# Mutating an antibody Fv against an HxlR family regulator

The target was an HxlR family transcriptional regulator from Actinomycetes.

Target sequence: MHSPPTRNDEDRVRLSAVLEFVGRRWIGAILLGLGHGPTRFGEIQRQAPGLSARMLTVRLRELEAAGLVERAVEPTMPVTVRYRLTQQGEDLLRSLQGLADYGRRWGLPAG

Starting Fv, numbered sequentially along each chain: VH: QVQLQQSGPELEKPGASVKISCKASGYDSTNLRLNWVKQSHGKSLEWIGLINAVINLTSYNQKFRGKATLTVDKSSSTAYMDLLSLTSEDSAVYFCARLGEFATSGNYWGSGTPVTVSS VL: DIELTQSPAIMSASPGEKVTMTCSASSSVSRIHWYQQKSGTSPKRWIYDTSNLASGVPGRFSGSGSGNSYSLTISSVEAEDDATYYCQQWHRGVLTFGSGTKVEIK

Computed backbone of the complex, before any changes:
């Protein structure tokens, strides 16, 4: 039977692309940290022990480039910058939370 | 600053295909994220789809599955939309756009590519 | 998919009048963005995240709403406000524009 690509074939490609991106070190942790709302740089860093300021800068730049995170600038004195999930970022986080739930249910190591 | 430069007007026959380009200035090839939007004369905006070359994902409005194909050439920072099996209902202006959501994000539109399908 | 219905489709106003247009969603959404499009041009982002004015947008514009019902108000219209206004949302991988409200200034 010769047929066009099925939904499973397309989903394999899509899933591979998403997993390759979210598998980069700290990406998942940063997205989880932003799940509580707009967050300052220092607070994101404190939520992920071991994450350097240099690495956080790199990862936030990648997340912004991917359209998953954007900056919100508040007109305070001094100016306050918070990082915020886009709607695409929120949708991805929702899916990642499902994977975390799976790990909890099946007893995967936390360390 | 970011500019989106679209290819010029197209005149085609029913049944033909057309390929529209959208070149981004000020992007590198890994940051190309573009939406495509159709506007028929005197009508509202219809979202066709999104191509996100940074995470290698493409999303389509179901109405346009099989009609439109979105691709990217990262080396030239150019996005493409192929419209297949043209009919008169495909006559419209087609926009590419970067649709950021918040204050610091870019929201930029190309000037549009008119496509006319005539018998 | 979420459908966005704008009302009215067309309205006329004289300079100085208050104008209000609505954007109704077929199910609840988290936020709405508004675009202004003048004849023969590309749309421009006008209001983002329901109530924030885009850069350069006059203060006479405001946006409000939540859930299924959103509105754009011009407190005292001016001739330059003659345009079509579209609402827009993104939900579960689908981007939707509203049907549009054309404002004609007389």
């Amino acid at each position: 039977m010769h047929s066009p690509p099925t939904r499973n074939d397309e989903d394999r490609v899509r899933l591979s692309a998403v997993l390759e991106f979210v598998g980069r070190r700290w990406i998942g942790a940063i997205l989880l940290g932003l799940g509580h709302g707009p967050t300052r740089f220092g607070e994101i860093q404190r939520q992920a022990p071991g994450l350097s300021a240099r690495m956080l800068t790199v990862r936030l730049r990648e997340l912004e480039a991917a359209g998953l995170v954007e900056r919100a600038v508040e007109p305070t004195m001094p100016v306050t910058v918070r990082y915020r999930l886009t709607q695409q970022g929120e949708d991805l986080l929702r899916s990642l939370q499902g994977l975390a739930d799976y790990g909890r249910r099946w007893g995967l190591p936390a360390g | 600053q970011v500019q989106l430069q679209q290819s010029g007007p197209e005149l085609e026959k029913p049944g033909a295909s057309v390929k529209i380009s959208c070149k981004a200035s000020g992007y590198d090839s890994t940051n190309l994220r573009l939406n495509w939007v159709k506007q028929s004369h005197g009508k509202s905006l219809e979202w066709i789809g999104l191509i996100n070359a940074v995470i290698n994902l493409t999303s389509y409005n179901q109405k346009f599955r099989g009609k439109a194909t979105l691709t990217v050439d990262k080396s030239s920072s150019t996005a493409y939309m192929d419209l297949l099996s043209l009919t008169s209902e495909d006559s419209a202006v087609y926009f590419c756009a970067r649709l950021g959501e918040f204050a610091t994000s870019g929201n930029y539109w190309g000037s549009g590519t008119p496509v006319t399908v005539s018998s | 998919d979420i459908e966005l219905t704008q009302s009215p489709a067309i309205m006329s106003a004289s300079p100085g009048e208050k104008v209000t247009m609505t954007c109704s969603a077929s199910s609840s959404v988290s936020r709405i963005h508004w675009y202004q499009q003048k004849s023969g041009t590309s749309p421009k982002r006008w209001i983002y995240d329901t109530s924030n004015l885009a850069s350069g947008v006059p203060g006479r514009f405001s946006g409000s709403g939540s859930g299924n019902s959103y509105s754009l108000t011009i407190s005292s219209v001016e001739a330059e406000d003659d345009a079509t206004y579209y609402c827009q949302q993104w939900h579960r991988g689908v981007l939707t524009f509203g049907s549009g409200t054309k404002v004609e200034i007389k």

All structures and binding effects described here were computed predictions, not measurements.

## Step 1: VH R33N and E101D

VH R33, in CDR-H1, hydrogen-bonded to the backbone of target E64 and A65 and lay against A65 to G67. VH E101, in CDR-H3, bonded to target E70 and Q87 and touched T86. Shortening both was expected to enhance affinity, and this variant became the running best.

VH N33 bonded to the target's A66 backbone, VH D101 kept the glutamate's hydrogen bonds, and VH R98 reached the target's E64 backbone. The smaller residue at 33 may have made room for it.

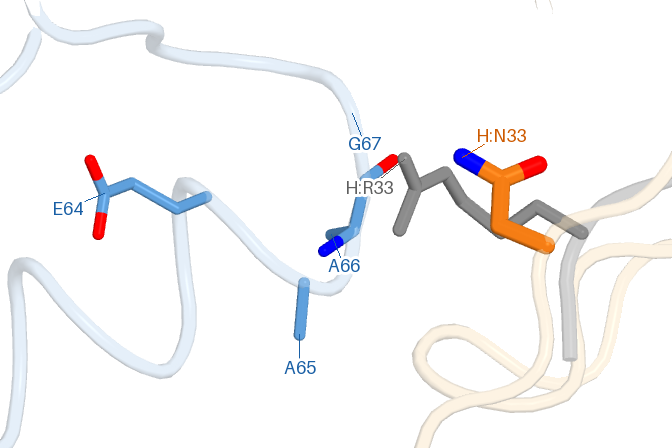
VH R33N beside target E64 to G67, with the old side chain gray, the new one orange and the target blue. Here and below, any dashes link polar atoms that lie close in one sampled model; a bond that most other predictions lack is treated as absent in the text.

## Step 2: VH F102K and VL W90Y

VH F102 rested on target strand residues E70 and R84, while VL W90, in CDR-L3, contacted target Q87. The double mutant was less likely to bind, by the model. VL Y90 gained a hydrogen bond to target D91 but lost the one to Q87. VH K102 placed a positive charge near target R84, a plausible source of repulsion.

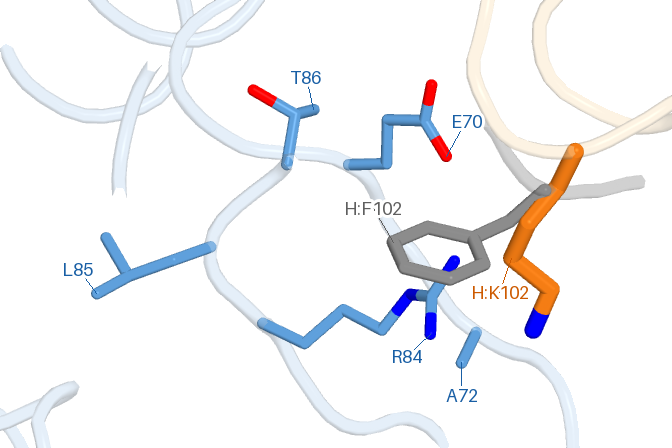
VH F102K with target E70, R84 and T86.

## Step 3: VH N31D, I55L, F102V and S105P

VH N31 touched target A65, and VH I55 touched F21 and A66. VH F102 lay on target E70 and R84, and VH S105 hydrogen-bonded to E70. Together, the mutations were expected to reduce affinity sharply. The first three positions kept their contacts, but VH P105 and its neighbor T104 lost their hold on target E70 and R71. Proline may have distorted the loop.

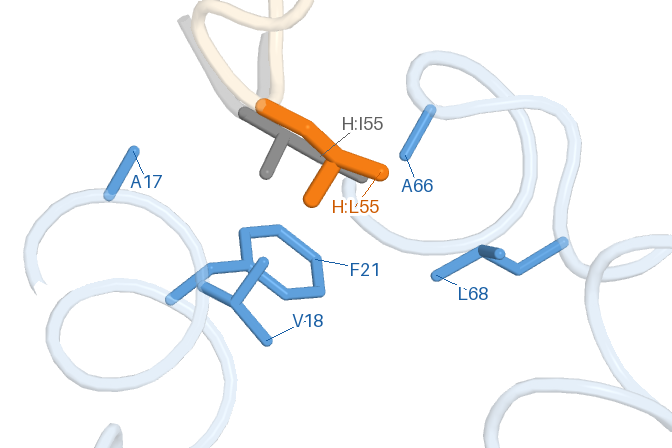
VH I55L with target F21 and A66.

## Step 4: VH N31D and A103D, VL W90R

VH N31 touched target A65, VH A103 had no steady partner, and VL W90 lay against target Q87, bonding to it through the backbone. By the model, the triple mutant was more likely to bind, so it became the running best.

VL R90 preserved the backbone bond, VH D31 still touched target A65, and VH R98 added a bond to that residue's backbone. However, VH D103 sat near the like-charged target E70, and VH S105 lost its bond there. The contacts did not clearly explain the gain.

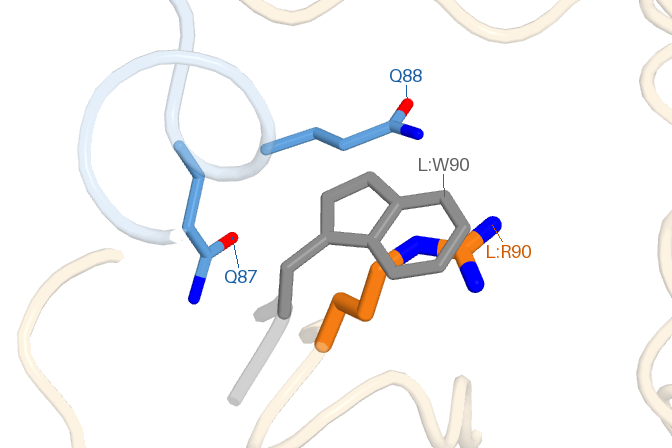
VL W90R with target Q87 and Q88.

## Step 5: VH D101Y and D103N

VH D101 linked target E70, T86 and Q87, and both aspartates lay near E70's negative charge. Replacing them was expected to reduce affinity greatly. The charge conflict disappeared, but VH Y101 kept only the backbone bond to target E70. Reaching T86 and Q87 may have mattered more than relieving repulsion.

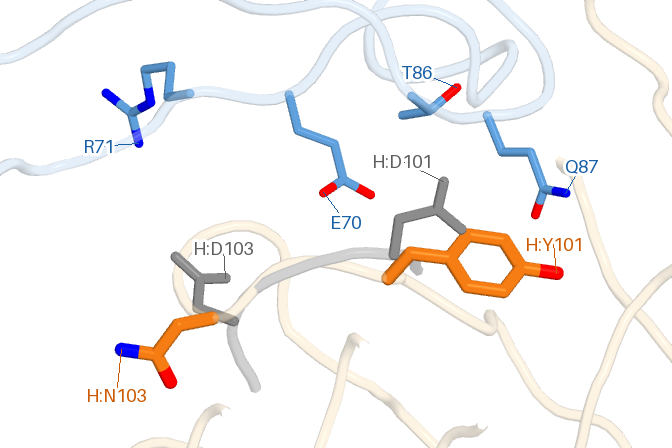
VH D101Y and D103N with target E70, T86 and Q87.

## Step 6: VH L57P and R98E

VH L57, in CDR-H2, leaned on target helix residues R14 and V18, and VH R98 bonded to the backbone of target E64 and A65. This variant was far less likely to bind, by the model, and could not be placed reliably. Glutamate cannot donate arginine's hydrogen bonds, and proline lacks leucine's reach, so either could have been responsible.

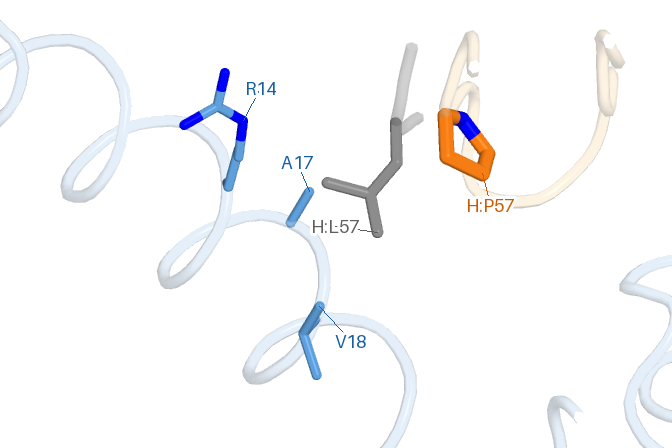
VH L57P with target R14, A17 and V18.

## Step 7: VH L57V and F102Y

VH L57 contacted target R14 and V18, while VH F102 covered target E70 and R84 to T86. These conservative mutations were expected to reduce affinity substantially. VH Y102 kept its contacts and added a bond to the target's L85 backbone, but VH V57 only grazed target A17. Valine was probably too short for this helix patch.

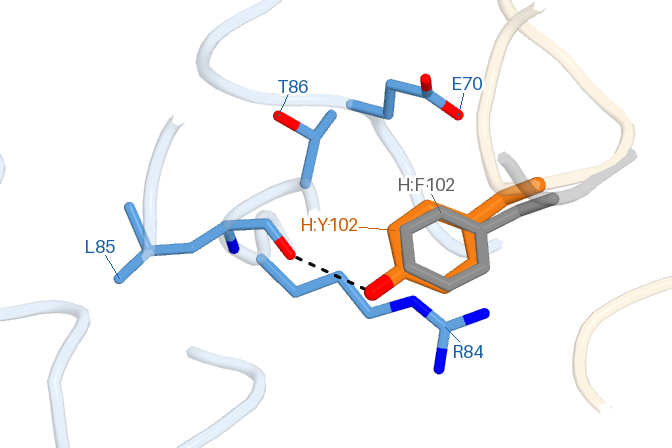
VH F102Y with target E70, R84, L85 and T86.

## Step 8: VH D28L, L57I, D101Y and F102T

VH D28 formed a salt bridge with target R61, VH L57 met R14 and V18, and VH D101 and F102 held the surface around target E70 and T86. The model rated the mutant much less likely to bind and found no dependable arrangement. Leucine cannot form a salt bridge, but with several sites altered, the cause stayed unresolved.

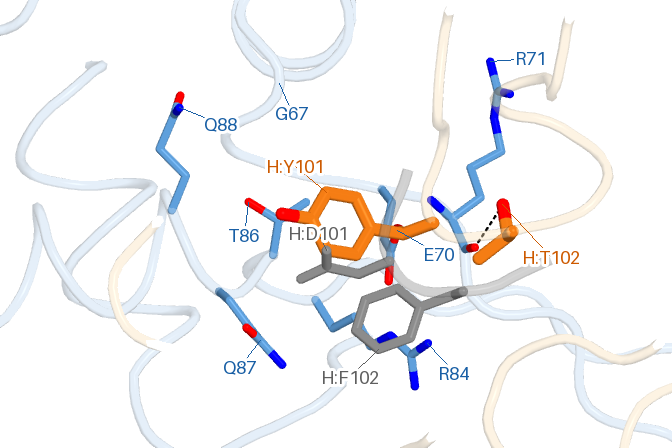
VH D101Y and F102T with target E70, R84, T86 and Q87.

## Step 9: VH D31E and N33L

VH D31 touched target A65, and VH N33 hydrogen-bonded to the target's A66 backbone. The pair of mutations was expected to reduce affinity. VH E31 had no stable contact, and VH L33 merely brushed target A65 to G67. Exposed backbone at this helix end probably favored a polar partner over leucine.

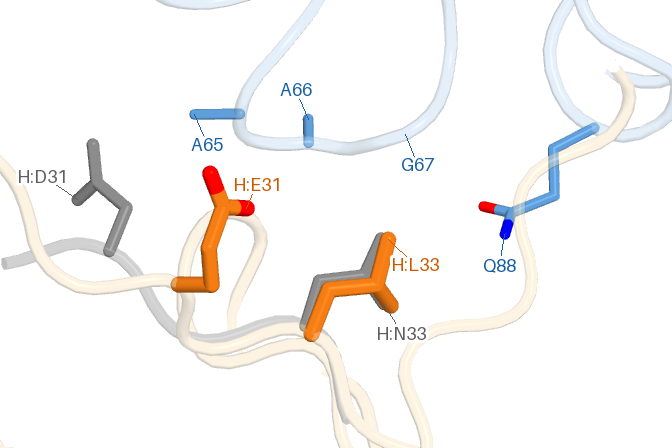
VH N33L and D31E with target A65, A66 and G67.

## Step 10: VH N56D, R98G, D101T and D103S

VH N56 grazed target A17, and VH R98 bonded to the E64 and A65 backbone. VH D101 bridged target E70 and Q87, with VH D103 near E70. Binding became far less likely, by the model, and the docking was uncertain. Losing the arginine's hydrogen bonds was one possible cause.

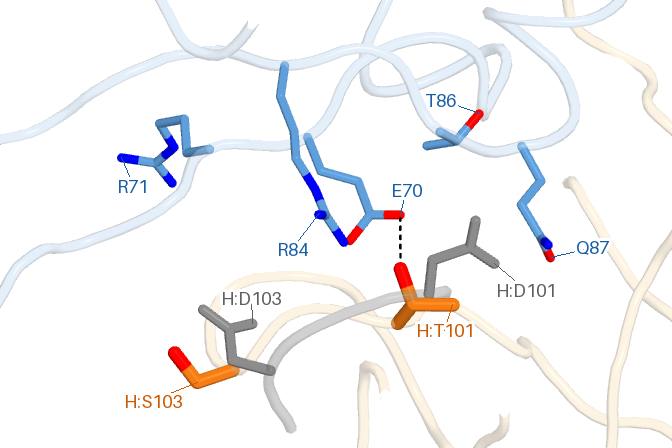
VH D101T and D103S with target E70, T86 and Q87.

## Step 11: VH N33R and D101E

VH N33 bonded to target A66, and VH D101 to E70 and Q87. Restoring the starting residues was expected to reduce affinity. VH R33 regained the target's E64 and A65 backbone while VH R98 lost it, suggesting that the arginines competed for one site. A salt bridge from VL D49 to target R84 did not compensate.

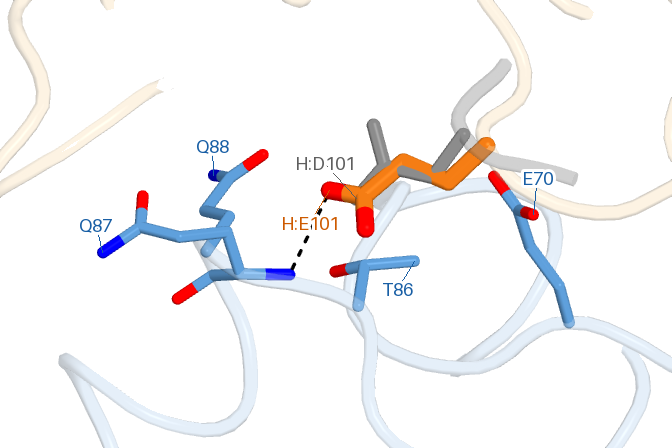
VH D101E with target E70, T86 and Q87.

## Step 12: VH G100R and N107D, VL S30E and R31L

VH G100 scarcely reached target E70, and VL R31, in CDR-L1, skimmed target Q87 and E90. VH N107 and VL S30 had no steady partners. The combination was expected to enhance affinity and was carried forward as the running best.

VH R100 lay against target E70, and VH D103 gained a backbone bond to it. VL E30 hydrogen-bonded to target Q87, VL L31 nestled against it, and VH D107 stayed unengaged. A positive neighbor for E70 and a closer fit around Q87 plausibly helped, though neither was tested alone.

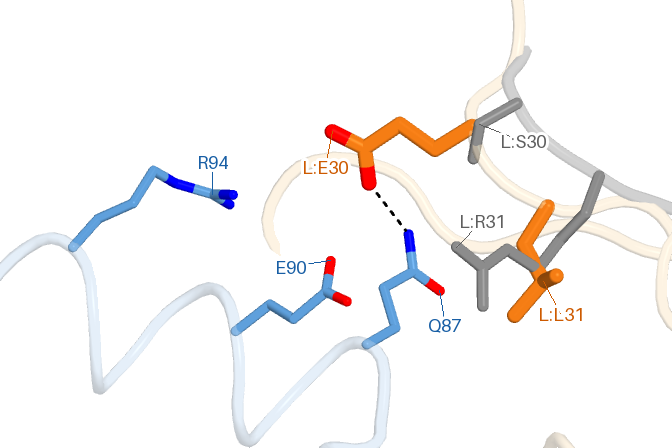
VL R31L and S30E with target Q87, E90 and R94.

## Step 13: VH N52L and L57K, VL L31M

VH N52 bonded to the target's A66 backbone, VH L57 touched R14 and V18, and VL L31 touched Q87. By the model, the variant was much less likely to bind, with no trustworthy placement. Leucine could not supply asparagine's side-chain bond, and lysine may have been repelled by target R14.

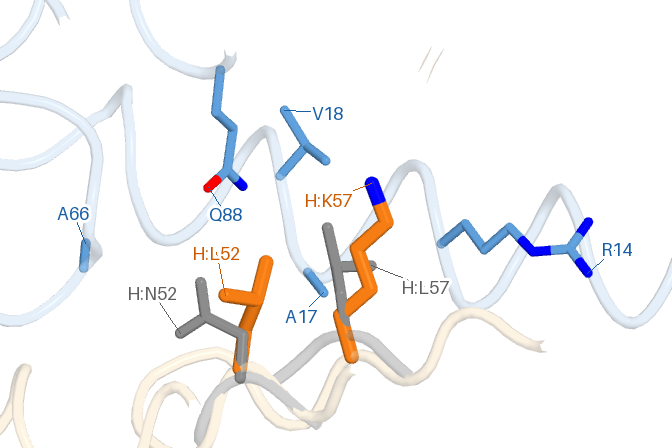
VH N52L and L57K laid onto the earlier design's pose, with target R14, V18 and A66.

## Step 14: VH N33S, L57I and D101H, VL L31D

VH N33 bonded to target A65 and A66, VH L57 met R14 and V18, VH D101 linked E70 and Q87, and VL L31 lay on Q87. These mutations were expected to reduce affinity steeply. No reliable complex emerged, so their individual effects remained unclear.

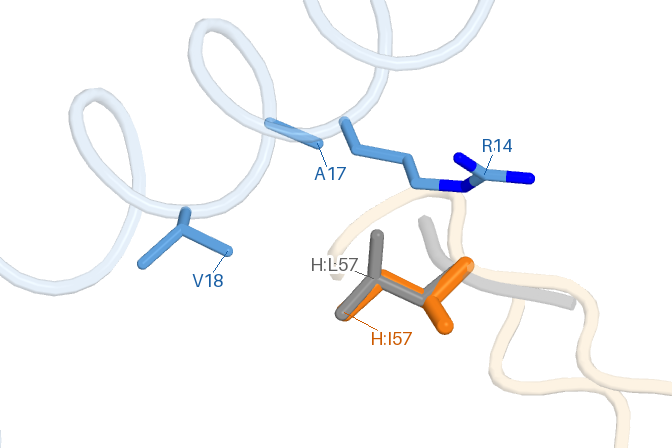
VH L57I laid onto the earlier design's pose, with target R14, A17 and V18.

## Step 15: VH N52L, V54I and D103E

VH N52 bonded to target A66, VH V54 covered A65 and A66, and VH D103 made a backbone bond to E70. The model judged this mutant less likely to bind. VH I54 reached further, to target F21 and E62, and VH E103 kept its bond. Yet VH L52 and N33 both lost their bonds to target A66, which extra hydrophobic contact apparently could not replace.

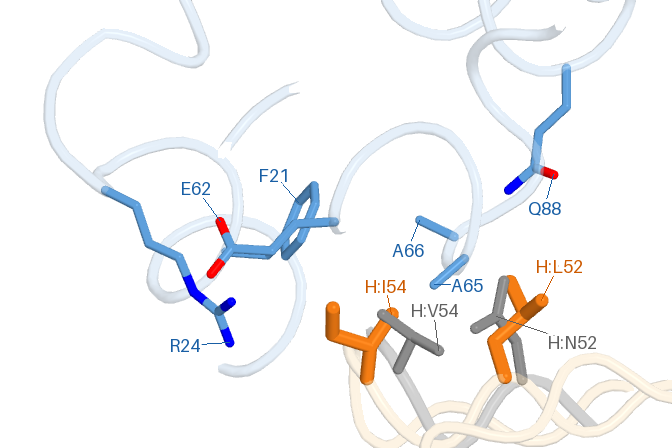
VH V54I and N52L with target F21, E62, A65 and A66.

## Step 16: VH N56G, R100G and D101E, VL R90W

VH N56 grazed target A17, VH R100 lay on E70, VH D101 linked E70 and Q87, and VL R90 bonded to Q87. The mutations, mostly reversions, were expected to reduce affinity markedly. VH E101 and VL W90 kept their hydrogen bonds, but VH G100 hardly met target E70, and VH D103 lost its bond there. A looser grip on that strand was a likely contributor.

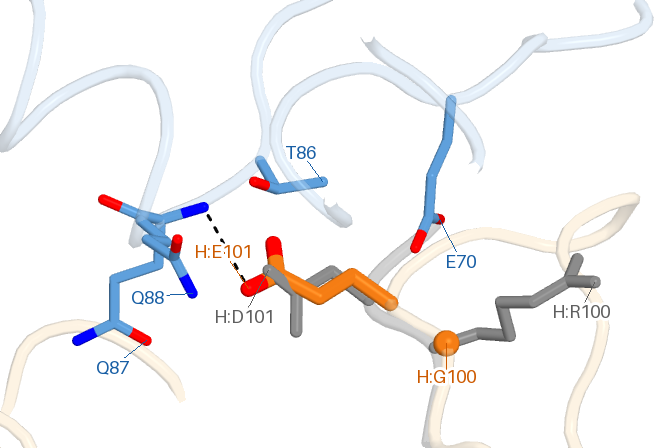
VH D101E and R100G with target E70, T86 and Q87.

## Step 17: VH N52H and V54L, VL R90K and H91Y

VH N52 and V54 held target A66, with the valine also touching A65. VL R90 bonded to target Q87, and VL H91 had no steady contact. This variant was far less likely to bind, by the model, and its position was uncertain. Bulkier residues may have crowded the target's helix end.

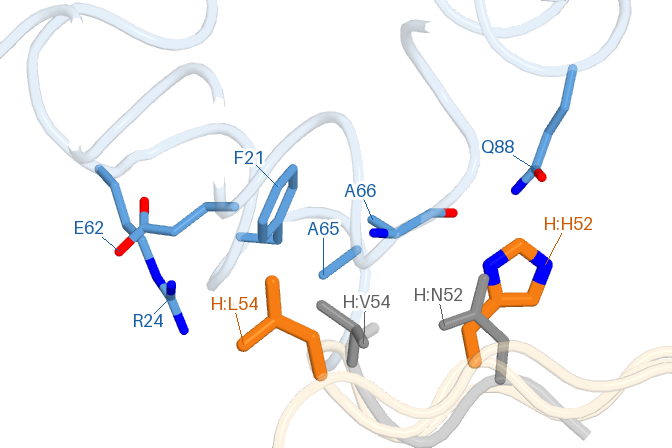
VH V54L and N52H with target F21, A65 and A66.

## Step 18: VH R98K, R100K, F102M and D103F

VH R98 bonded to the target's E64 backbone. VH R100, F102 and D103 all engaged target E70, with the phenylalanine also covering R84 and T86. The set was expected to reduce affinity heavily and gave no credible arrangement. The lysines conserved charge, so side-chain shape or the loss of the aspartate may have mattered.

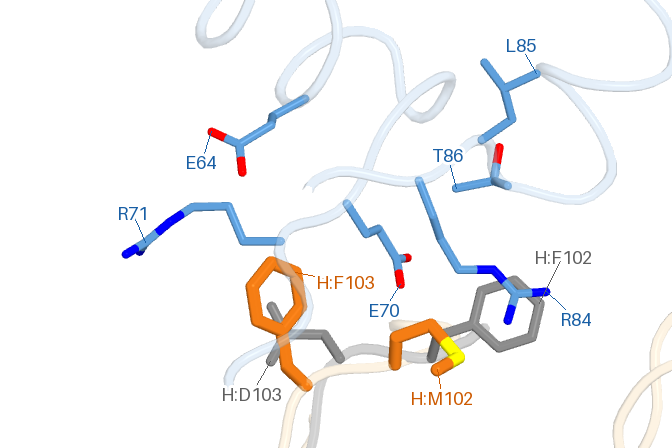
VH F102M and D103F with target E70, R84 and T86.

## The final design

The step 12 design was the overall best. It had a confidently predicted interface and was far more likely to bind than the starting Fv, by the model. It carried VH N31D, R33N, G100R, E101D, A103D and N107D, with VL S30E, R31L and W90R.

Final sequence: VH: QVQLQQSGPELEKPGASVKISCKASGYDSTDLNLNWVKQSHGKSLEWIGLINAVINLTSYNQKFRGKATLTVDKSSSTAYMDLLSLTSEDSAVYFCARLRDFDTSGDYWGSGTPVTVSS VL: DIELTQSPAIMSASPGEKVTMTCSASSSVELIHWYQQKSGTSPKRWIYDTSNLASGVPGRFSGSGSGNSYSLTISSVEAEDDATYYCQQRHRGVLTFGSGTKVEIK

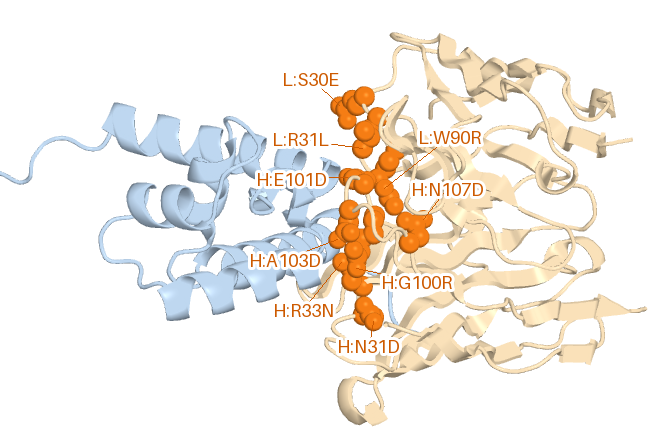
The final complex, with the target pale blue, the binder pale orange and the side chains that differ from the start as orange spheres.

## What this target wants

Because mutations always came in groups, these preferences are inferences. At the helix end spanning target E64 to A66, the predictions favored hydrogen-bond donors: asparagines at VH 33 and 52 and arginine at VH 98. Hydrophobic VH V54, I55 and L57 covered the neighboring surface, including target A65, F21 and V18.

Around target E70, they favored arginine at VH 100 and backbone bonds from VH D101, F102 and D103, with the phenylalanine against target R84 and T86. Target Q87 suited a mixture of polar and nonpolar partners: VH D101 and VL E30, L31 and R90.

The predictions argued against long or nonpolar residues at VH 33, bulk at VH 52 and positive charge facing target R84. Every variant that replaced VH L57, R98, D101 or F102 fared worse, even when the substitution looked conservative.